# Side-chain edits in a minibinder against a DUF177 domain-containing protein

The target was a DUF177 domain-containing protein from Candidatus Bipolaricaulota.

Target sequence: MRFDLSALRGDPGRPFNLSQDVDLPVVEWQGEALRVLGPVHVEATAVYQEEGVLLRVSVRARVRRTCSRCLAELVENVAEDGTLEVNPDEIAGAYLELGPFIEAGLRLGLSPKPLCTLGCLGICPECGADLNRERHREGCHGQTKRLDPRLAKLRELLDEPPSER

Starting minibinder sequence: PRALLMFLIELMVRQARKYLGGNPEALEYILGRLREPAGTDFKSAKEIMDAVYGVQREMYELVP

Computed backbone of the complex, before any changes:
Amino acid sequence: MRFDLSALRGDPGRPFNLSQDVDLPVVEWQGEALRVLGPVHVEATAVYQEEGVLLRVSVRARVRRTCSRCLAELVENVAEDGTLEVNPDEIAGAYLELGPFIEAGLRLGLSPKPLCTLGCLGICPECGADLNRERHREGCHGQTKRLDPRLAKLRELLDEPPSER
Amino acid sequence: PRALLMFLIELMVRQARKYLGGNPEALEYILGRLREPAGTDFKSAKEIMDAVYGVQREMYELVP
């Protein structure tokens, strides 16, 4: 995917738009190969101005991730865009290649610790139970992590021996 | 080369602010780490990407 710089120079001040689906099935993330589901949707706008090219690149993709708390598979929607000025002298030939900017948008658009849902309770590190689907396994003393600290403190203050029921 | 570096830095700063905004000390550390690559005259796209993605890896360890 690339812009033709000669067209830009021939019509200064006029925005040129590209909208294209790019087949990029894998993105490297932290040494892992993450699967991209379907095409990467790229929109780019370039304008030749007084001393350079003003470029805006927008990247949209669907990436398969693993929940950072419960390890369930999920799909993250990546949406990233950036604006830059490109000095024409930095461009070899008559074209501006967008590949590196597309990869940057994908890789820097991924969340560091994706969650399957905002309320994910995760896997108990002590007993291994998936707290979204089940309770702690027998003999586990771990806590469900979403307990309000003020409520936990109050419970400690009010904790009395259980009744004989 | 320089355009790619600035694009990656801009995106990295945006990501750092988004995910570390609640931890000013961690955010300041990562923004400080970006100063070195921002001031470096890299010769290839690979060198640029390796430097910035290295800082991204550090940021990943600081996200709550």

All structures and effects on binding described here were computed, not measured.

## Tyr60Thr and Pro64Gln

The Tyr60Thr and Pro64Gln candidate was predicted to bind more tightly than the starting design, and became the current lead. In the binder's third helix, Tyr60 had rested against target Trp29 and Pro112. The smaller threonine kept Pro112 and hydrogen-bonded to target Gln30, while binder residue 64 only grazed target Lys113 in either form. Elsewhere, binder Tyr19 gained a hydrogen bond to target Ser111. The contacts point toward the threonine, but neither edit was tested alone.

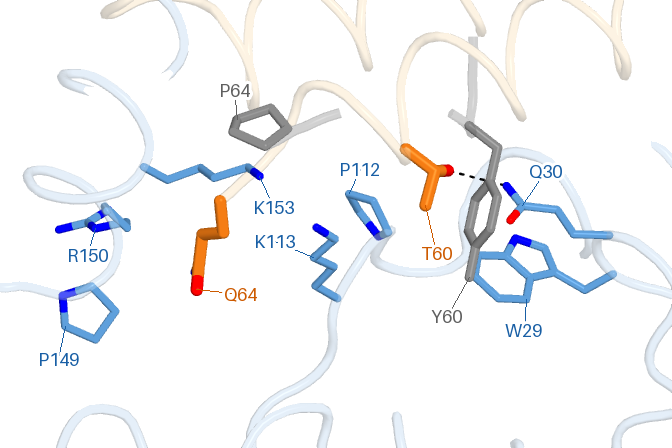
Tyr60Thr and Pro64Gln near target Trp29, Gln30, Pro112 and Lys113, with old side chains gray, new ones orange and target residues blue. Only one of the repeated predictions is pictured each time, with dashes for its possible hydrogen bonds; some don't hold up in repeat predictions, and the text doesn't count them.

## Tyr53Phe

Carrying Tyr53Phe, the modelled complex appeared as stable as the current lead, which stayed in place. Either ring lay against target Arg107 and Leu108 from the binder's third helix, suggesting that the tyrosine hydroxyl added little there.

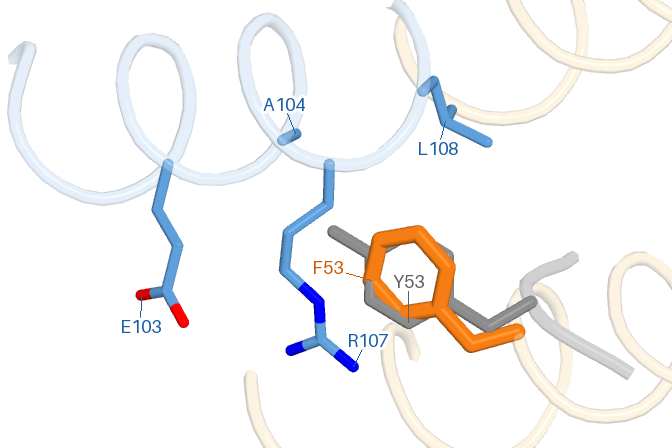
Tyr53Phe beside target Glu103, Ala104, Arg107 and Leu108.

## Ala26Glu

The predicted affinity of the Ala26Glu candidate came out even with that of the current lead. This position in the binder's second helix made no lasting contact with the target as alanine or glutamate. The added charge found no partner there, and alanine was kept.

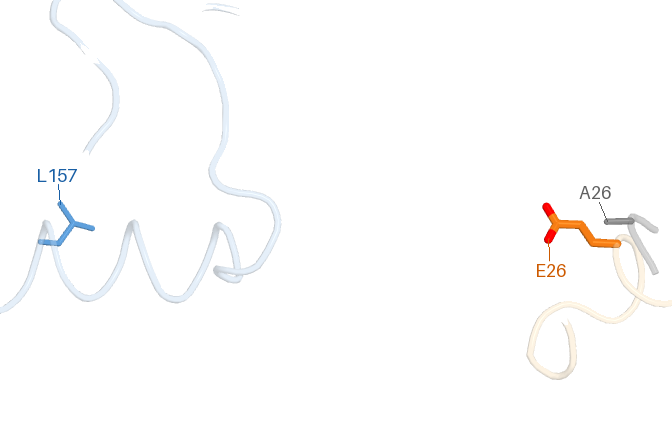
Ala26Glu shown with target Leu157.

## Leu11Asn

Here Leu11Asn lowered predicted binding, and the edit was dropped. Leu11, in the binder's first helix, had leaned on target Leu108. Asparagine still reached that residue, although binder Gln56 lost its packing against it. The likely cost was chemical: an amide beside a hydrophobic side chain gives up water and gets no hydrogen bond in return.

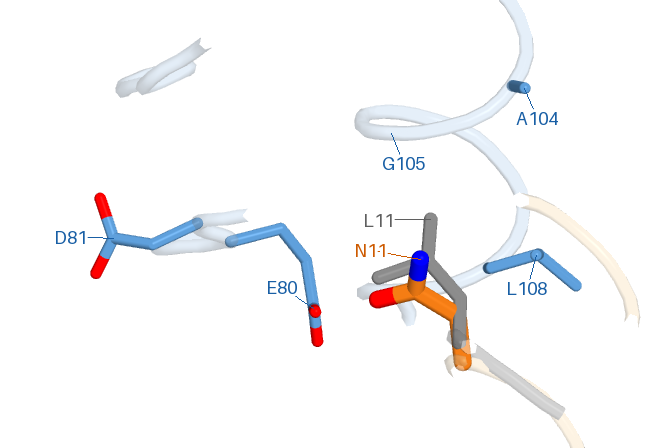
Leu11Asn among target Glu80, Asp81, Ala104, Gly105 and Leu108.

## Glu25Asn

Glu25Asn was predicted to preserve the affinity of the current lead. Neither the acid nor the shorter, neutral amide engaged the target consistently from the binder's second helix, so there was apparently little to gain or lose. The edit was not carried forward.

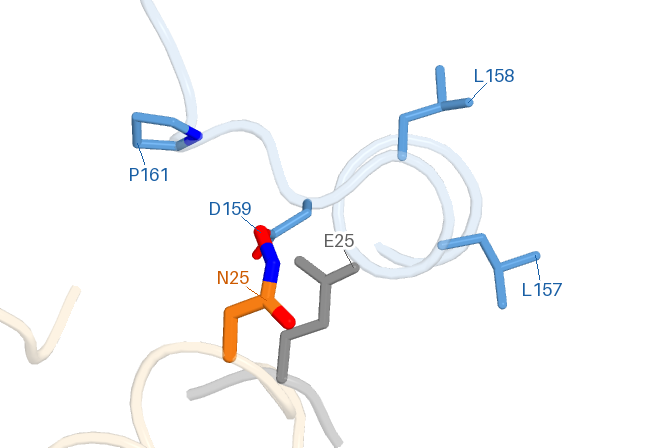
Glu25Asn shown with target Leu157, Leu158, Asp159 and Pro161.

## Tyr29Phe

The Tyr29Phe candidate was expected to bind about as tightly as the current lead, and did not replace it. The edit removed a hydroxyl from another side chain in the binder's second helix, and neither ring had a stable partner on the target.

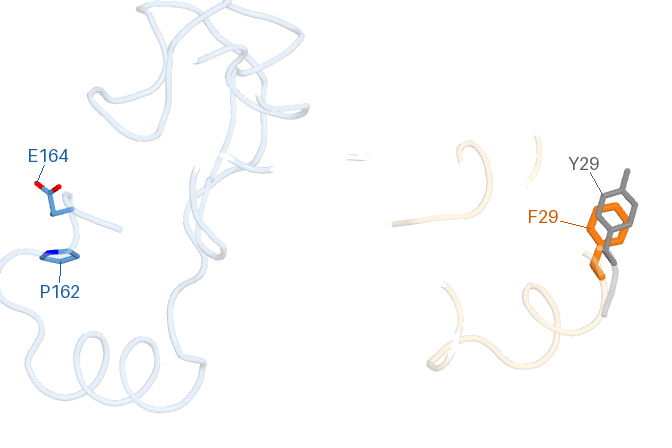
Tyr29Phe shown with target Pro162 and Glu164.

## Glu10Gln

With Glu10Gln, the modelled complex appeared more stable, and this candidate became the current lead. Glu10, in the binder's first helix, had only brushed Gly82 and Thr83 on a target strand. Glutamine settled against that glycine and hydrogen-bonded to the backbone of target Thr83. Nearby, binder Phe7 reached target Val57, and binder Leu11 reached target Glu80.

The strand carries the acidic Glu80 and Asp81, so removing a negative charge from the binder plausibly eased its approach. An amide can also donate a hydrogen bond, which a carboxylate cannot.

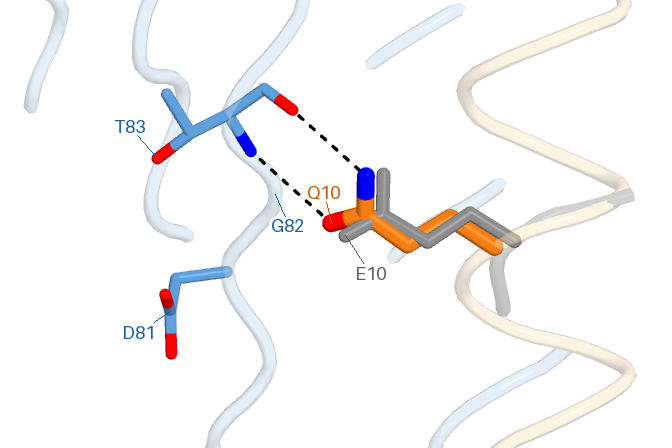
Glu10Gln alongside target Asp81, Gly82 and Thr83.

## Leu8Met

The computed affinity of the Leu8Met candidate came out ahead, making it the current lead. In the binder's first helix, both side chains touched target Ala104 and Leu108. The differences lay around them: binder Met12 and Val52 gained contact with target Leu108, and binder Met49 with target Pro100, while binder Gln15 and Met59 gave up some contact. Flexible methionine may have let the helices settle differently, but its own contacts did not explain the gain.

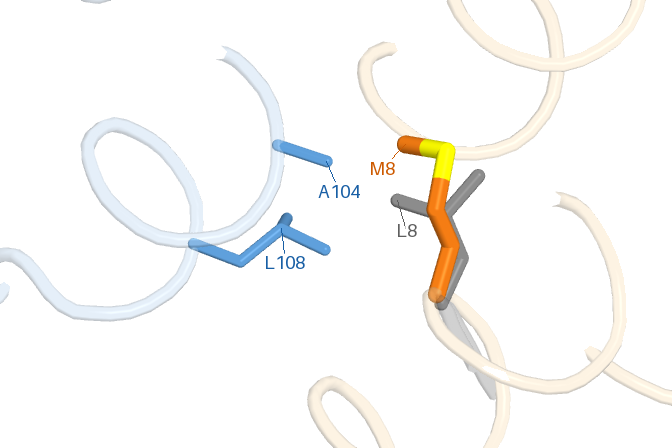
Leu8Met next to target Ala104 and Leu108.

## Tyr19Leu and Gln56Val

Together, Tyr19Leu and Gln56Val were predicted to reduce affinity relative to the current lead, and were set aside. Tyr19, in the binder's first helix, had hydrogen-bonded to target Ser111 and lain against both it and Pro112; leucine kept only the proline contact. Gln56, in the third helix, had bonded to the backbone of target Arg107 and pressed against Leu108, whereas valine hardly reached the target.

Both edits put a shorter hydrocarbon in place of a hydrogen-bonding side chain. That probably accounted for the loss, though the share of each remained unknown.

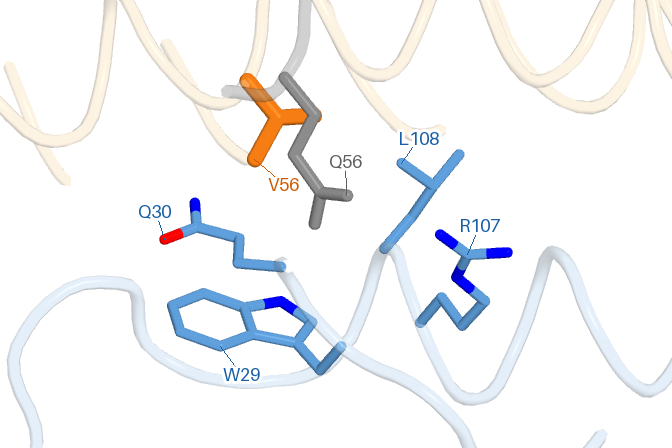
Gln56Val with target Trp29, Gln30, Arg107 and Leu108.

## Tyr53Val

The Tyr53Val candidate was predicted to bind about as tightly as the current lead, which kept its tyrosine. The ring had covered target Arg107 and Leu108, and valine merely skimmed the arginine. Binder Met49 shifted from target Pro100 to Ala104 and Arg107, perhaps compensating. A large side chain at an interface can evidently be dispensable.

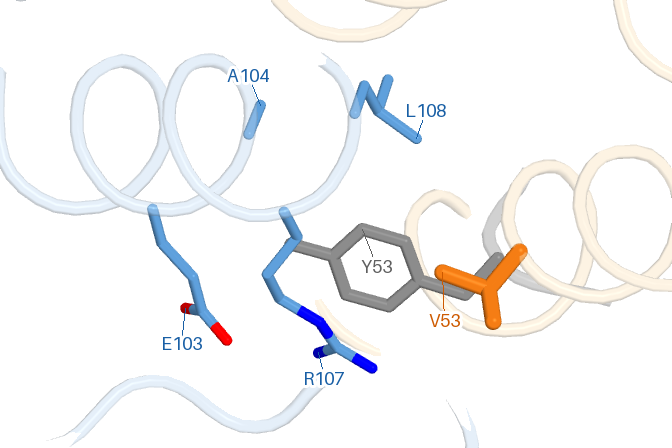
Tyr53Val beside target Glu103, Ala104, Arg107 and Leu108.

## Lys18Tyr

Carrying Lys18Tyr, the complex appeared as stable in the model as the current lead, and lysine was retained. Although it sat in the binder's first helix right beside Tyr19, position 18 made no persistent contact with the target as either a charged or an aromatic residue.

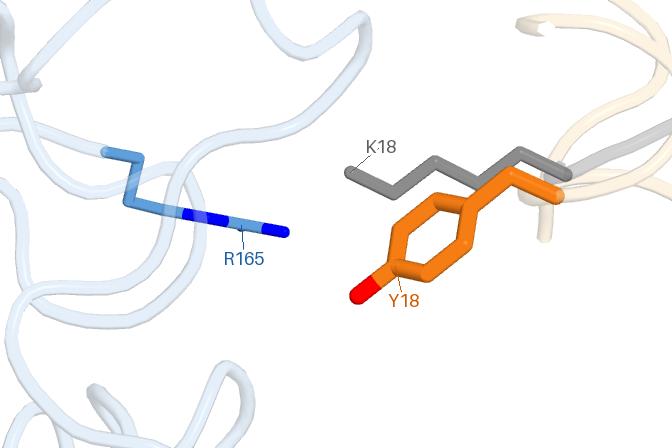
Lys18Tyr shown with target Arg165.

## Arg14Asn

Set against the current lead, the predicted affinity of the Arg14Asn candidate fell behind. From the binder's first helix, Arg14 had formed a salt bridge with target Glu80 and a hydrogen bond to the backbone of Asp81. Asparagine held neither, presumably because it lacked both the charge and the reach for this acidic strand. Arginine stayed.

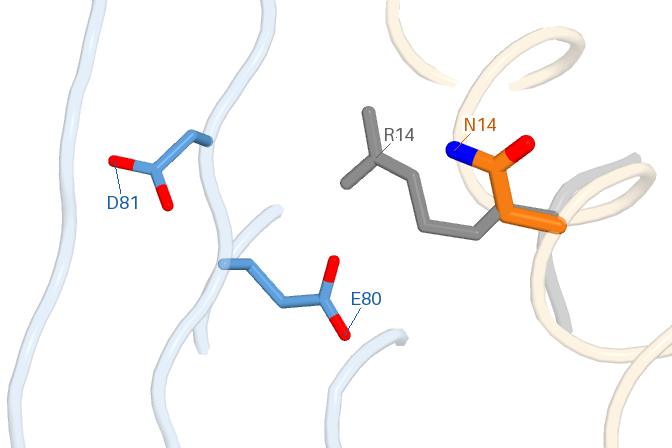
Arg14Asn opposite target Glu80 and Asp81.

## Phe7Glu and Leu11Lys

Here Phe7Glu and Leu11Lys lowered predicted binding sharply, and both were discarded. Phe7, in the binder's first helix, had nestled among target Val57, Gly82, Leu84, Phe101 and Ala104; glutamate retained only Leu84. Binder Lys11 kept the leucine's contact with target Leu108, formed a salt bridge with Glu80 and bonded to the backbone of Asp81. Binder Gln10, meanwhile, lost its bond to target Thr83.

The new polar contacts did not rescue the pair. Putting a carboxylate where a ring had filled a hydrophobic patch was probably costly, but Leu11Asn had already suggested that position 11 disliked polarity, so both edits may have contributed.

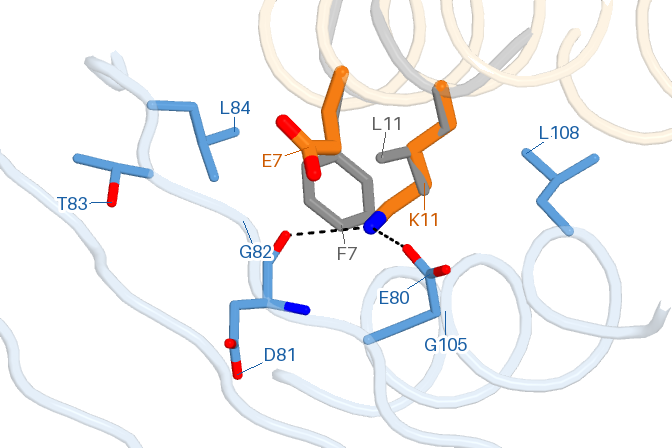
Phe7Glu and Leu11Lys, with the old binder overlaid on the new pose, near target Glu80, Asp81, Gly82, Leu84 and Leu108.

## Gln10His and Met49His

Gln10His with Met49His was predicted to preserve affinity, leaving the current lead unchanged. Binder His10 gave up the glutamine's hold on target Gly82 and Thr83. In the binder's third helix, His49 kept the methionine's contacts with target Pro100 and Glu103 and added a hydrogen bond to the proline's backbone. A loss and a gain may have cancelled, or position 10 may mainly have needed to be free of negative charge.

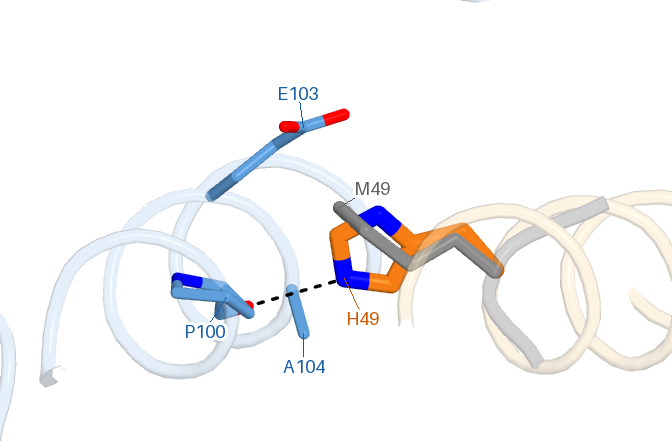
Met49His near target Pro100, Glu103 and Ala104.

## Leu11Ile and Gln15Arg

The Leu11Ile and Gln15Arg candidate was expected to bind about as tightly as the current lead, and was not adopted. In the binder's first helix, isoleucine met target Glu80 and Leu108 just as leucine had. Binder Arg15 kept the glutamine's bond to the backbone of target Leu108, and added one to Gly109 and a salt bridge with Glu80. The richer network brought no evident benefit, perhaps because partly burying a charge costs about what its pairing returns.

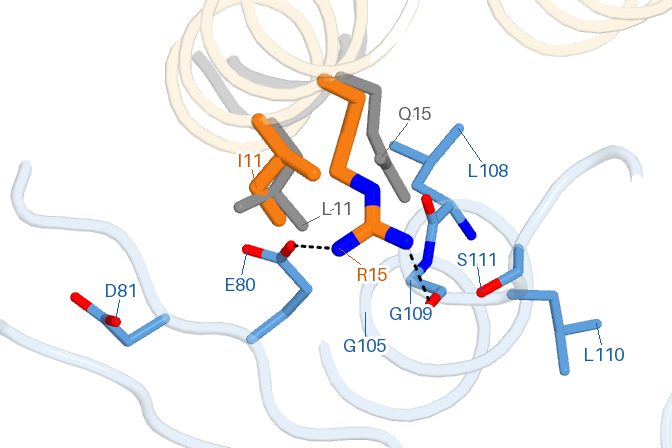
Gln15Arg and Leu11Ile with target Glu80, Asp81, Leu108 and Gly109.

## Met8Asn and Leu11Ile

With Met8Asn and Leu11Ile, the modelled complex appeared as stable as the current lead, which was retained. Binder Asn8 still touched target Leu108 but lost Ala104, while binder Ile11 again preserved the leucine's contacts. Binder Gln15 lost its bond to the backbone of target Leu108 and came against Gly109. The contacts did not explain why a small polar residue was tolerated, but the result argued against a strict need for hydrophobic bulk at position 8, at least alongside Ile11.

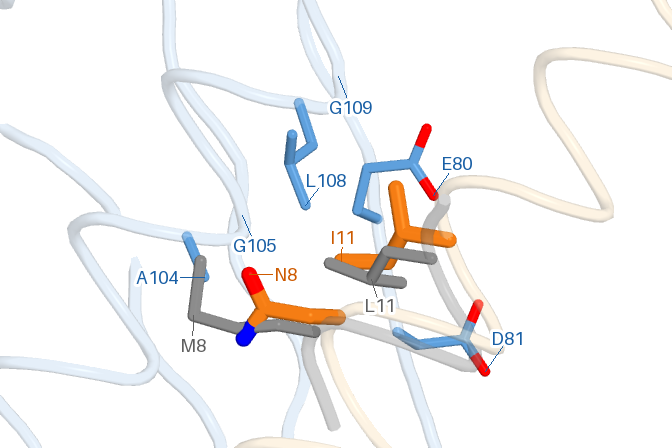
Leu11Ile and Met8Asn with target Glu80, Ala104, Leu108 and Gly109.

## Met12Ile

The computed affinity of the Met12Ile candidate came out level with that of the current lead, so methionine remained. It had extended from the binder's first helix to target Leu108, which the shorter, branched isoleucine scarcely met. That contact had come and gone in earlier candidates and was probably peripheral.

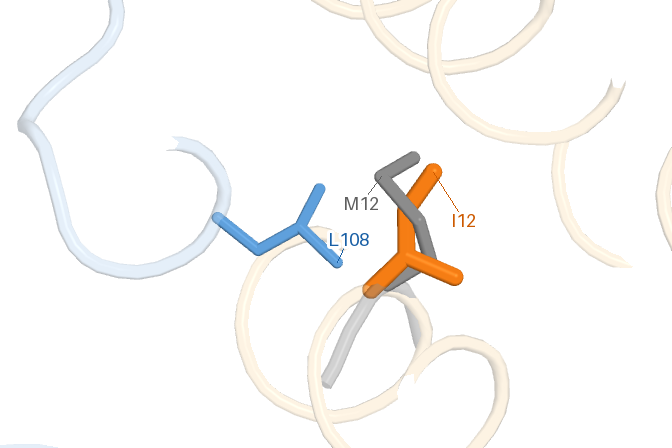
Met12Ile next to target Leu108.

## Leu4Phe and Tyr53Phe

Here Leu4Phe and Tyr53Phe kept predicted binding steady, and neither was carried forward. Early in the binder's first helix, Phe4 retained the leucine's contacts with target Pro100 and Phe101 and extended to Ala104. Binder Phe53 lay on target Arg107 and Leu108, like the tyrosine. Since Tyr53Phe alone had been neutral in an earlier lead, the extra bulk at position 4 probably made little difference either.

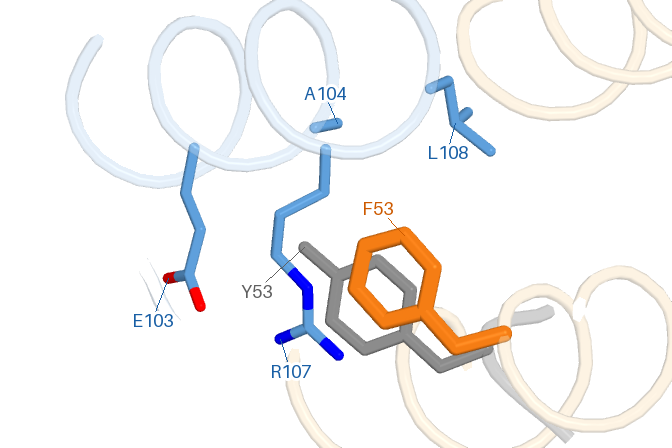
Tyr53Phe shown with target Glu103, Ala104, Arg107 and Leu108.

## The final design and the target's preferences

The best design overall was the Leu8Met candidate, which also carried Glu10Gln, Tyr60Thr and Pro64Gln. It was predicted to bind far better than the start, and its interface was modelled with confidence.

Final sequence: PRALLMFMIQLMVRQARKYLGGNPEALEYILGRLREPAGTDFKSAKEIMDAVYGVQREMTELVQ

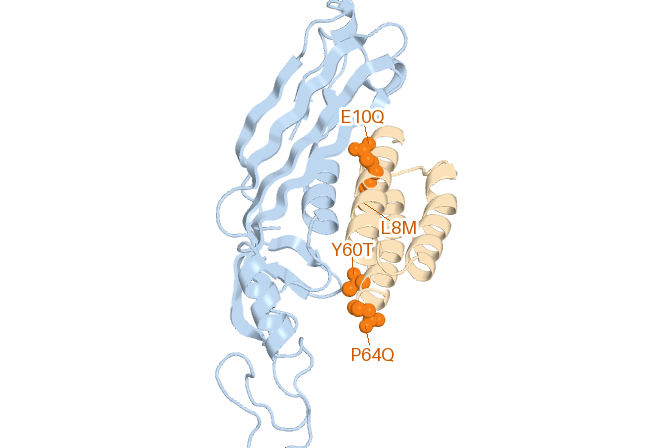
The whole final complex, with the target pale blue, the binder pale orange and the side chains that differ from the start as orange spheres.

The predictions favored a hydrophobic center edged with polar contacts, supplied mainly by the binder's first and third helices. At the center they favored phenylalanine at binder position 7, against target Val57, Leu84 and Phe101, and leucine or isoleucine at 11, against target Leu108. Methionine outperformed leucine at binder position 8, though asparagine was tolerated in a paired edit.

Along the target's acidic strand, the predictions favored a long, positive arginine at binder position 14 and neutral glutamine over glutamate at 10. Around target Arg107 to Pro112 and Gln30, they favored the binder's hydrogen-bonding Tyr19, Gln56 and Thr60, the last accompanied by Gln64, although all of these were judged only in pairs. Binder positions 4, 12, 15, 49 and 53 tolerated the replacements tried, and edits without target contacts at 18, 25, 26 and 29 offered nothing. The changes predicted to be worth avoiding were charging positions 7 and 11 together, placing a small polar residue at 11 or 14, and stripping the hydrogen-bonding groups from both 19 and 56.